The target is a DUF4129 domain-containing protein from Candidatus Lokiarchaeota, possibly just one domain of it. The binding site combines helical surface with neighbouring loops, and the binder is a nanobody, numbered sequentially along its chain like the target. All structures and binding effects here are model predictions, so experiments could show something different.

Target sequence: MAKKKKGKSTGQSFDLSGKLKNIQTLVLTKRPKEAIAYQYMLFTMICGMKYREAKHPSQSIRDFAMTMVRNHSLNPANVYPFVQEVEHIIYGGRQPDNEAYQRSLERFGEVFREITGKKLPKL

Starting nanobody: QVQLVETGGGLVQAGGSLRLSCVASGGTSSIFKMGWFRQAPGKERDFVAGIIFAGNTPYYQDSVKGRFTISRDNAKNTVYLQMNSLKPEDTAVYYCKADVPSSGEYGFAIDVWGRGTLVTVSS

Structure prediction before any mutation:
Amino acid sequence: MAKKKKGKSTGQSFDLSGKLKNIQTLVLTKRPKEAIAYQYMLFTMICGMKYREAKHPSQSIRDFAMTMVRNHSLNPANVYPFVQEVEHIIYGGRQPDNEAYQRSLERFGEVFREITGKKLPKL
Amino acid sequence: QVQLVETGGGLVQAGGSLRLSCVASGGTSSIFKMGWFRQAPGKERDFVAGIIFAGNTPYYQDSVKGRFTISRDNAKNTVYLQMNSLKPEDTAVYYCKADVPSSGEYGFAIDVWGRGTLVTVSS
């Protein structure tokens, strides 16, 4: 039995709390589109850390989501709507309204909980 | 602390059916998701089916949709995988997995794995 990767929380504490607060800061400074893009960036970062599977630049954001479902059992009922919303907002011409932002945040929260086991802190 | 025991594997002819069981014990109230993975010799472990405890929501890898059904008996802390229309390519060791929140701040959910049960589908 190789005592390989420790199953405990690591000492590698990239500042997740600070990164989560950036989402709130972007909304408070009237940049909700950027806040949603940041949610997606965090999604890829925590997936890469937990699963050791980074998003390659050649992958679409949908391709990466499909890989996370297929290889790591993320729930497609949460991941696919989250990524589809991110795509729509990032490539759309308008800032998302509050309802769209809240829906995105809720979906990010469900994915965050699957990866971390914890509720997304109130942002 | 959470322990998982799989049962129900065996030898079956193509087109046949098997039902796998995974019984969880120890600290089971913290489990928020369970699922099945499988590993054929020389291959990486692949996701098969999962169930989110909140809402009791099942989801599946595309290759098994319509043939496999995951279900849960909360009273027995047991998750089942009903496998119908089995094919030789379903031959693998099937592992049960439970997702448990980390006790550490900023940790990822802990994967708890069973020992596996062998399913052999003969042509």

Each candidate adds substitutions to the baseline, the best binder so far, and is compared with it.

## Candidate 1

Q: Does the T57S, G104S variant hold on to the target more tightly?

A: Seemingly yes, by prediction. Position 57 in CDR2 has no steady contact before or after, and Ser104 in CDR3 keeps glycine's backbone hydrogen bond to the target's Lys118. The binder's Glu105 adds another to that lysine, though neither substitution clearly explains the gain. Both enter the baseline.

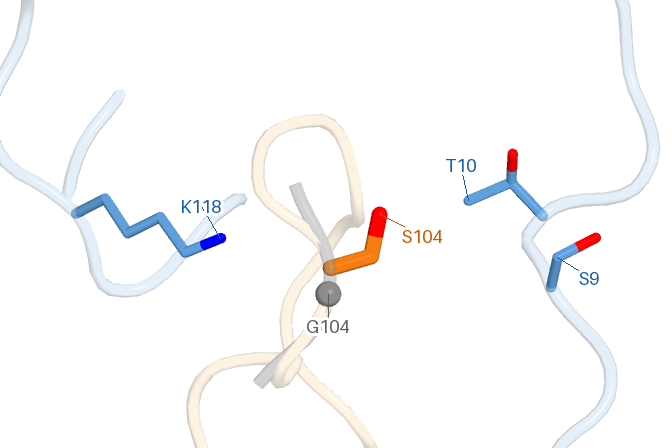
G104S near the target's Ser9, Thr10 and Lys118, with the old side chain gray, the new one orange and target residues blue. These views use one predicted model apiece and draw its polar contacts as dashes; some don't hold up in repeat predictions, and the text doesn't count them.

## Candidate 2

Q: Would you expect I52T to loosen this binder's hold on the target?

A: No, the predicted hold tightens. In CDR2, Ile52 only rests against the target's Asn75, whereas Thr52 hydrogen-bonds to both Asn75 and Glu114. The binder's Ser57 now bonds to Asn75 too. A small hydroxyl side chain appears to suit this polar patch, outweighing losses that include the salt bridge from the binder's Asp111 to the target's Lys50. I52T is kept.

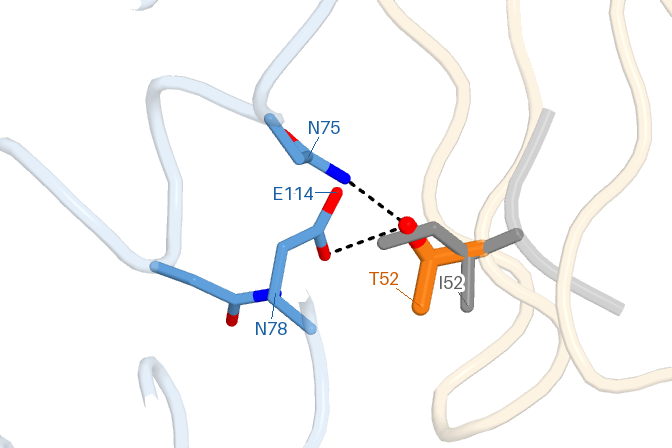
I52T beside the target's Asn75, Asn78 and Glu114.

## Candidate 3

Q: Do F32Y and S57R render the binder less effective at binding the target?

A: Yes, it is predicted to be less effective. Tyr32 in CDR1 retains phenylalanine's packing and adds hydrogen bonds to the target backbone at Glu114 and Gly117. However, Arg57 only grazes the target's Asn75, and losing serine's bonds there may be the greater cost. The baseline stands.

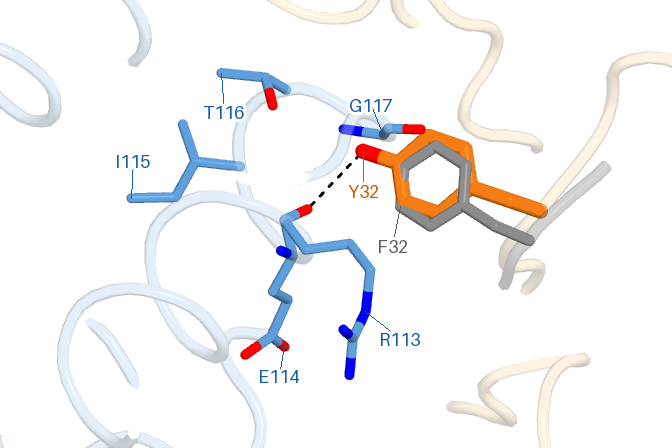
F32Y beside the target's stretch from Arg113 to Gly117.

## Candidate 4

Q: What do T52H and E105W do to the binder's affinity for the target?

A: They sharply lower predicted affinity. His52 still bonds to the target's Asn75 and Glu114, while Trp105 in CDR3 keeps its backbone bond to Lys118 and gains contact with Pro121. Yet the binder's Ser57 loses its bonds to Asn75, suggesting that a ring at 52 crowds the patch. Neither is kept.

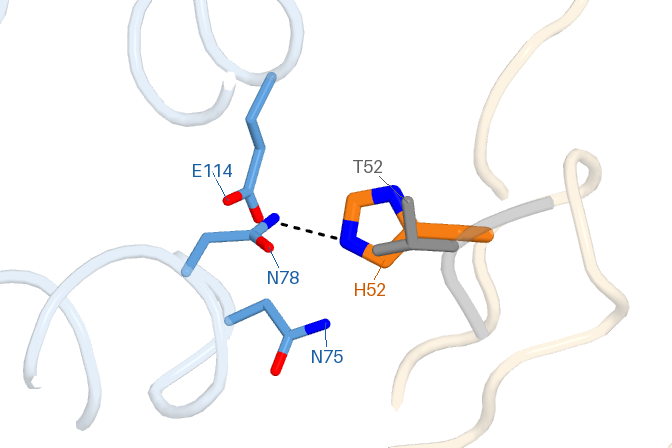
T52H with the target's Asn75, Asn78 and Glu114.

## Candidate 5

Q: Would D99A, Y106S and I110V be considered affinity-maturing changes?

A: No, together they badly erode computed affinity. Of these CDR3 positions, 99 and 110 have no steady target contact in either form. Tyr106 lies against the target's Leu16, Ser17, Leu20 and Pro121, and serine offers nothing in its place. That unreplaced contact is a plausible cause, and the baseline remains.

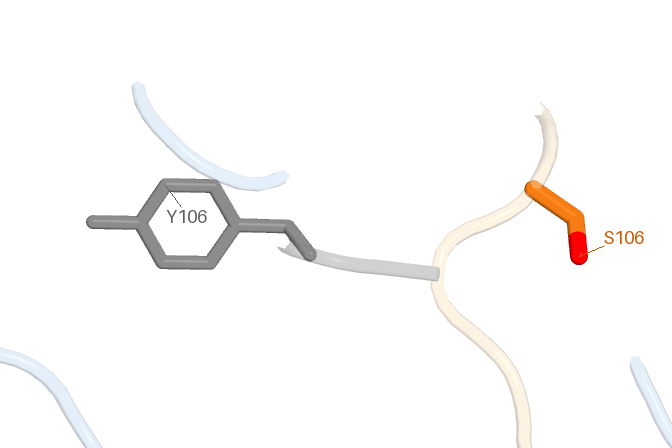
Y106S, with the old binder laid onto the new pose and no target residue close enough to draw.

## Candidate 6

Q: Does the Y106W, F108H variant bind less or more avidly than the baseline?

A: Far less avidly, the prediction says, and no reliable pose emerges. The baseline's Phe108 in CDR3 sits against the target's Ile46, Met49 and Lys50, a largely greasy surface that may disfavor polar histidine. Tryptophan could also be too bulky at 106. Both are dropped.

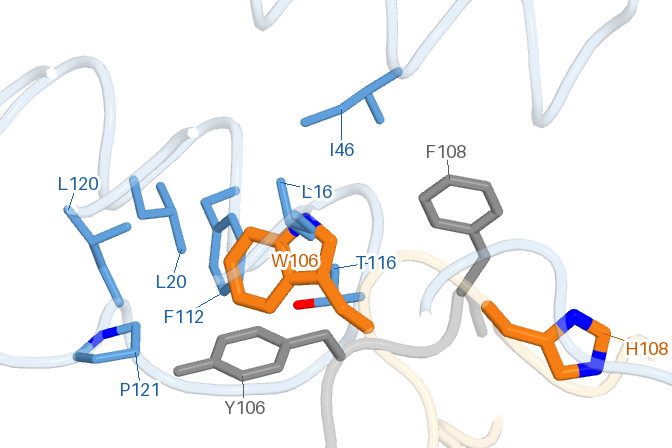
Y106W and F108H overlaid on the baseline's pose, near target residues including Leu16, Leu20, Ile46 and Pro121.

## Candidate 7

Q: Does the Y106N, F108V variant grip the target more tightly?

A: Seemingly yes; the modelled grip strengthens. Asn106 trades tyrosine's broad packing for hydrogen bonds to the target backbone at Phe14, Leu16 and Ser17. Val108 keeps phenylalanine's partners and also touches the target's Ile115, while the binder's Asp99 gains a salt bridge to Lys50. An amide suits exposed backbone and valine suits a greasy patch, but their contributions cannot be separated. Both join the baseline.

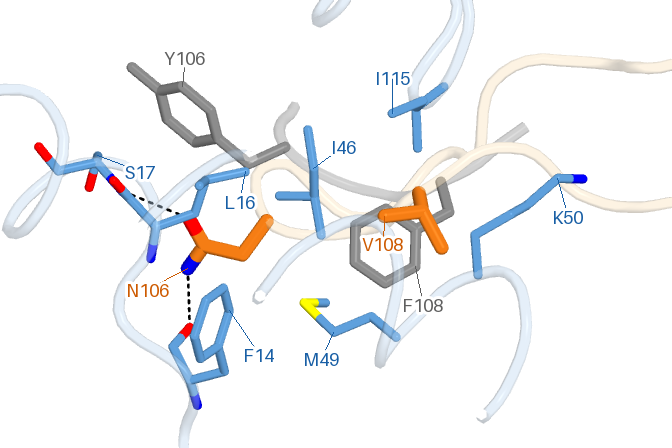
Y106N and F108V with the target's Phe14, Leu16, Ser17, Ile46, Met49, Lys50 and Ile115.

## Candidate 8

Q: Would you expect K33M and Y59T to loosen the binder's hold?

A: Yes, the predicted hold loosens greatly, leaving no trustworthy pose. In the baseline, Lys33 in CDR1 forms a salt bridge with the target's Glu114, and Tyr59 in CDR2 covers the target loop from Ser73 to Pro76. Methionine lacks the charge and threonine the broad ring, so either could be responsible. Neither is adopted.

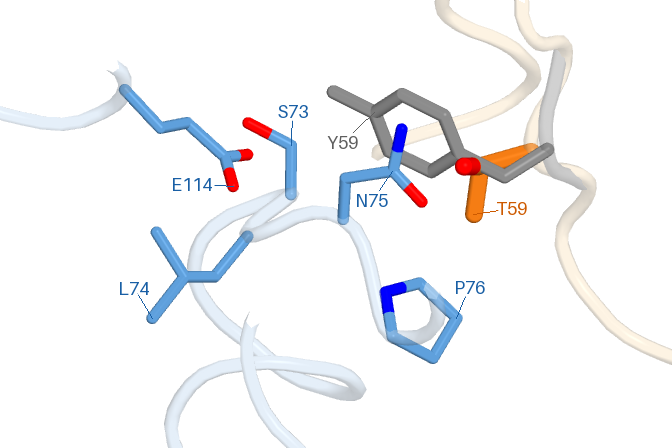
Y59T overlaid on the baseline's pose, beside the target's Ser73 to Pro76 and Glu114.

## Candidate 9

Q: Do Y59N, P101Y and S104Y make the binder less effective?

A: Yes, far less effective in the model, which cannot place it with confidence. The ring at 59 goes again. CDR3 also receives two bulky tyrosines where Pro101 meets the target's Gly117 and Lys118 and Ser104 bonds to Lys118. Lost packing or crowding could explain the result. The baseline is unchanged.

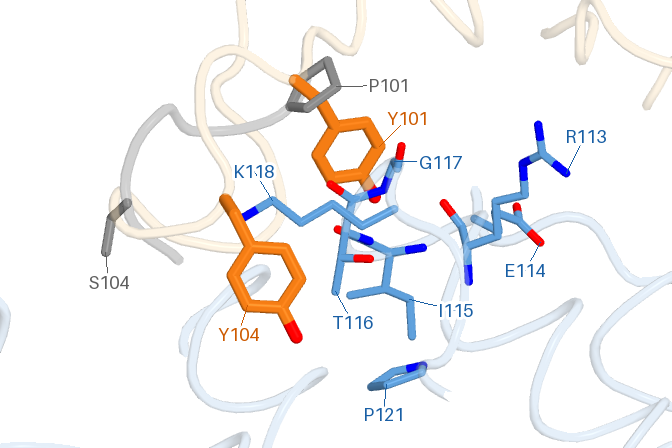
S104Y and P101Y overlaid on the baseline's pose, near the target's Arg113 to Lys118 and Pro121.

## Candidate 10

Q: What do P101A and G107D do to affinity?

A: They lower it, as computed. In CDR3, Ala101 touches the target's Gly117 but loses proline's contact with Lys118, while Asp107 preserves glycine's backbone bond to that lysine. The binder's Asn106 and Ala109 lose bonds to the target's Phe14 and Lys50, respectively. Proline may help shape this loop. The pair is set aside.

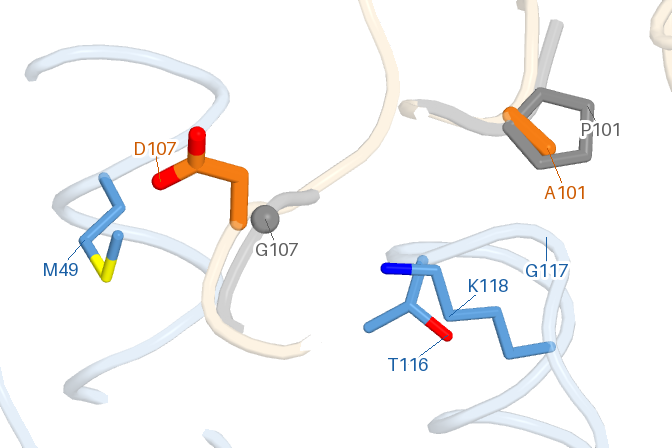
P101A and G107D with the target's Met49, Thr116, Gly117 and Lys118.

## Candidate 11

Q: Would Y59G, S104R and G107S count as affinity-maturing?

A: No, predicted affinity falls steeply. Gly59 merely brushes the target's Ser73, and the binder's Thr52 and Ser57 each lose a bond to Asn75. Arg104 retains the backbone bond to the target's Lys118, but Ser107 hardly reaches it. Removing the ring probably unsettles the CDR2 contacts, although the other substitutions may contribute. None is retained.

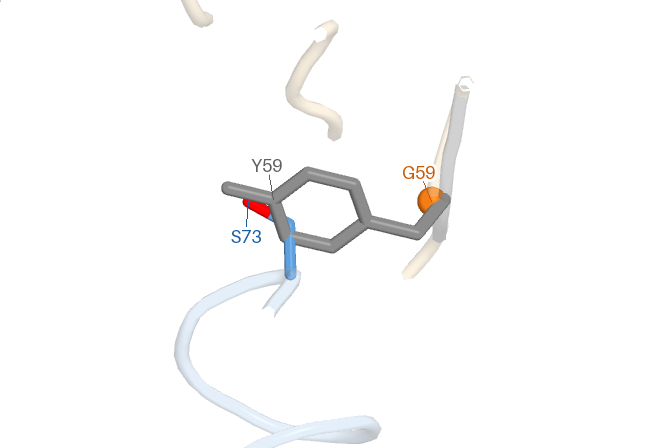
Y59G near the target's Ser73, with the old binder laid onto the new pose.

## Candidate 12

Q: Is the Y59T, V108E variant a less or more avid binder than the baseline?

A: Much less avid by prediction, with no dependable pose. Besides giving up the ring at 59, it puts a charge where Val108 meets the target's Ile46, Met49 and Ile115. Burying glutamate there would probably be costly, even with the target's Lys50 nearby. The baseline stays.

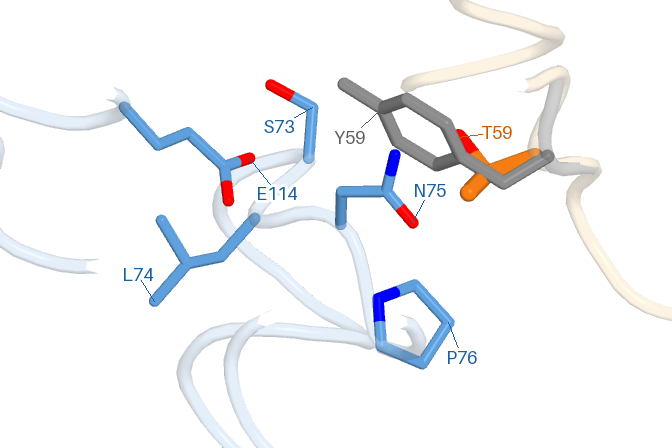
Y59T overlaid on the baseline's pose, with the target's Ser73 to Pro76 and Glu114.

## Candidate 13

Q: Does the F32W, T52Y variant hold the target more tightly?

A: Seemingly not; its modelled grip loosens greatly. Trp32 loses phenylalanine's contact with the target's Thr116. Tyr52 bonds to the target's Asn75, Asn78 and Glu114, but the binder's Ser57 loses its bonds to Asn75, just as with histidine at 52. A large residue here seems to gain contacts at its neighbours' expense. Both are discarded.

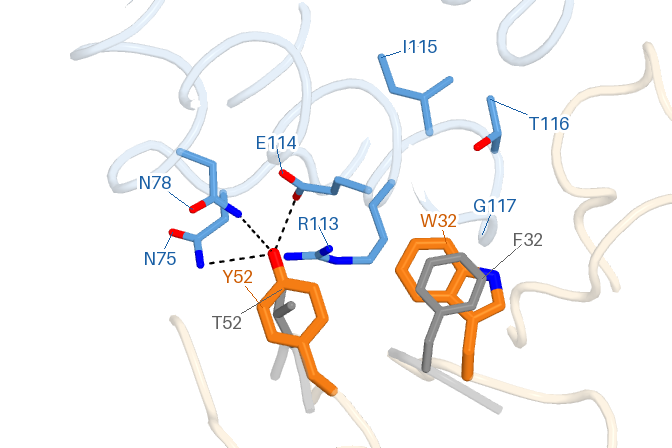
F32W and T52Y beside the target's Asn75, Asn78 and Arg113 to Gly117.

## Candidate 14

Q: Would you expect S102Q and N106D to loosen the hold?

A: No, the predicted hold is about the same. Gln102 in CDR3 keeps serine's backbone bond to the target's Lys118. Asp106 still bonds to the target backbone at Leu16 and Ser17, and trades the bond to Phe14 for one to Ser17's side chain. It also sits near the target's like-charged Asp15, so gains and costs may cancel. The baseline is retained.

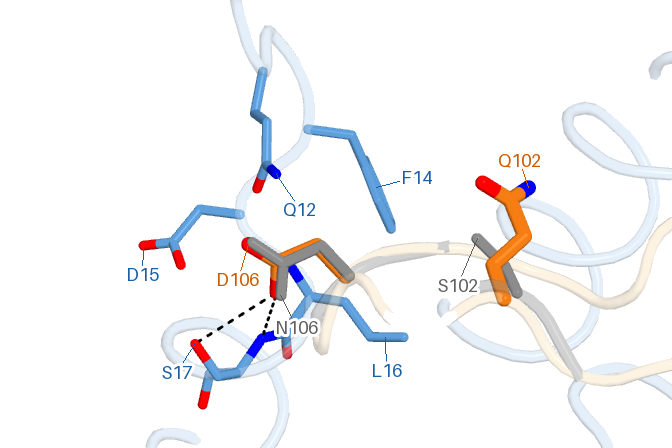
N106D and S102Q with the target's Gln12 and Phe14 to Ser17.

## Candidate 15

Q: Do F32V, Y59F and G107D render the binder less effective?

A: No, it is predicted to be more effective. Phe59 loses tyrosine's hydrogen bond to the target's Ser73 but still covers Ser73 to Pro76, suggesting that the ring matters more than the hydroxyl. Val32 touches only the target's Gly117, and Asp107 keeps the backbone bond to Lys118. The binder's Lys33 gains a bond to the target's Tyr51, and Thr52 packs against Asn75 and Glu114, while some CDR3 contacts lapse.

No single substitution can take the credit, and G107D also appeared in the weaker candidate 10. All three enter the baseline.

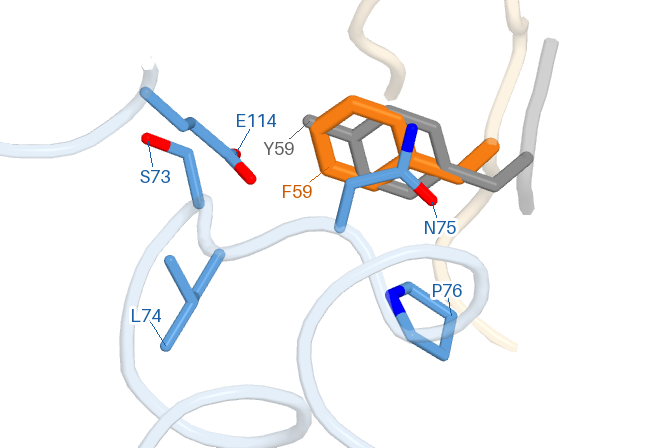
Y59F beside the target's Ser73 to Pro76 and Glu114.

## Candidate 16

Q: What do F59D and D107S do to the binder's affinity?

A: They cut predicted affinity severely, and the pose becomes uncertain. Aspartate replaces the ring covering the target's Ser73 to Pro76 with a small charged group, probably a poor match. Serine at 107 may also disturb the backbone bond to the target's Lys118, as in candidate 11. Neither is carried forward.

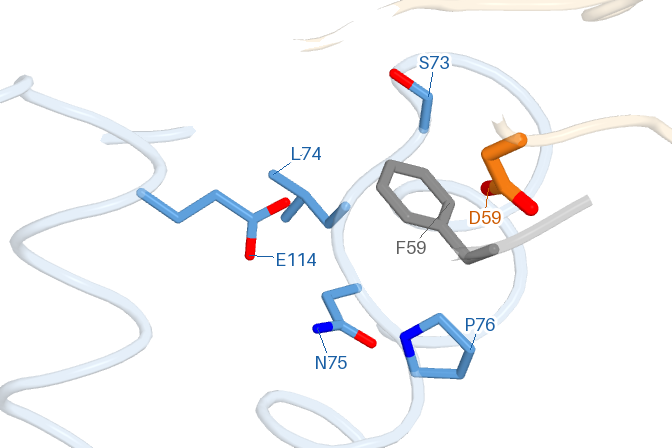
F59D near the target's Ser73 to Pro76 and Glu114.

## Candidate 17

Q: Would F59I, S102R and A109V mature the binder's affinity?

A: No, computed affinity drops heavily, with no credible pose. Isoleucine is hydrophobic but lacks a flat ring, and arginine replaces a serine that scarcely meets the target's Lys118. The baseline's Ala109 in CDR3 bonds through its backbone to the target's Lys50, Ile115 and Thr116, a close fit that valine might disrupt. The causes cannot be separated, and the baseline stands.

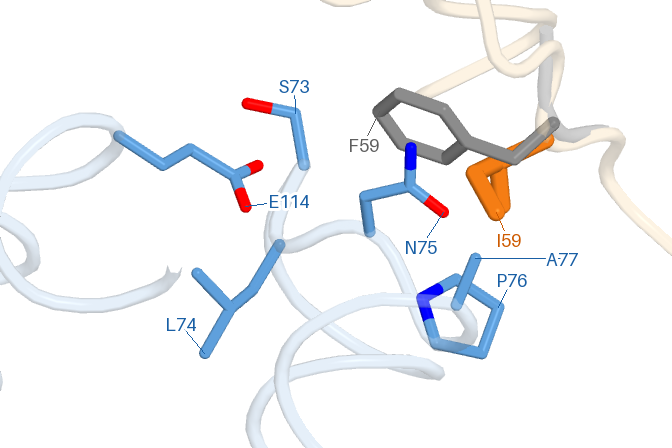
F59I overlaid on the baseline's pose, beside the target's Ser73 to Ala77 and Glu114.

## The overall best

Candidate 15 is the best design, carrying F32V, I52T, T57S, Y59F, G104S, Y106N, G107D and F108V. It is predicted to bind far better than the starting nanobody, with a confidently modelled interface.

Final nanobody: QVQLVETGGGLVQAGGSLRLSCVASGGTSSIVKMGWFRQAPGKERDFVAGITFAGNSPFYQDSVKGRFTISRDNAKNTVYLQMNSLKPEDTAVYYCKADVPSSSENDVAIDVWGRGTLVTVSS

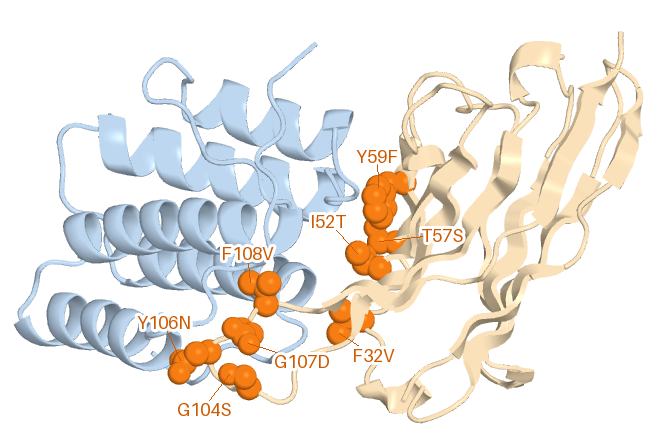
The whole final complex, with the target pale blue, the binder pale orange and side chains that differ from the start as orange spheres.

## What the target wants

In CDR2, the predictions favor an aromatic ring at 59 over the target's Ser73 to Pro76, and small hydroxyl side chains at 52 and 57 to bond with Asn75. In CDR1, they favor keeping the binder's Lys33 paired with the target's Glu114, while valine suffices at 32.

In CDR3, they favor asparagine or aspartate at 106 against the target backbone around Leu16, and a compact hydrophobic residue at 108 against Ile46, Met49 and Ile115. The best design also keeps Pro101 and Ala109, backbone bonds from 104 and 107 to the target's Lys118, and salt bridges from Asp99 and Asp111 to its Lys50.

The predictions argue against losing the ring at 59, placing a ring at 52, or making 108 polar or charged. These warnings are inferences, since each comes from candidates with several substitutions.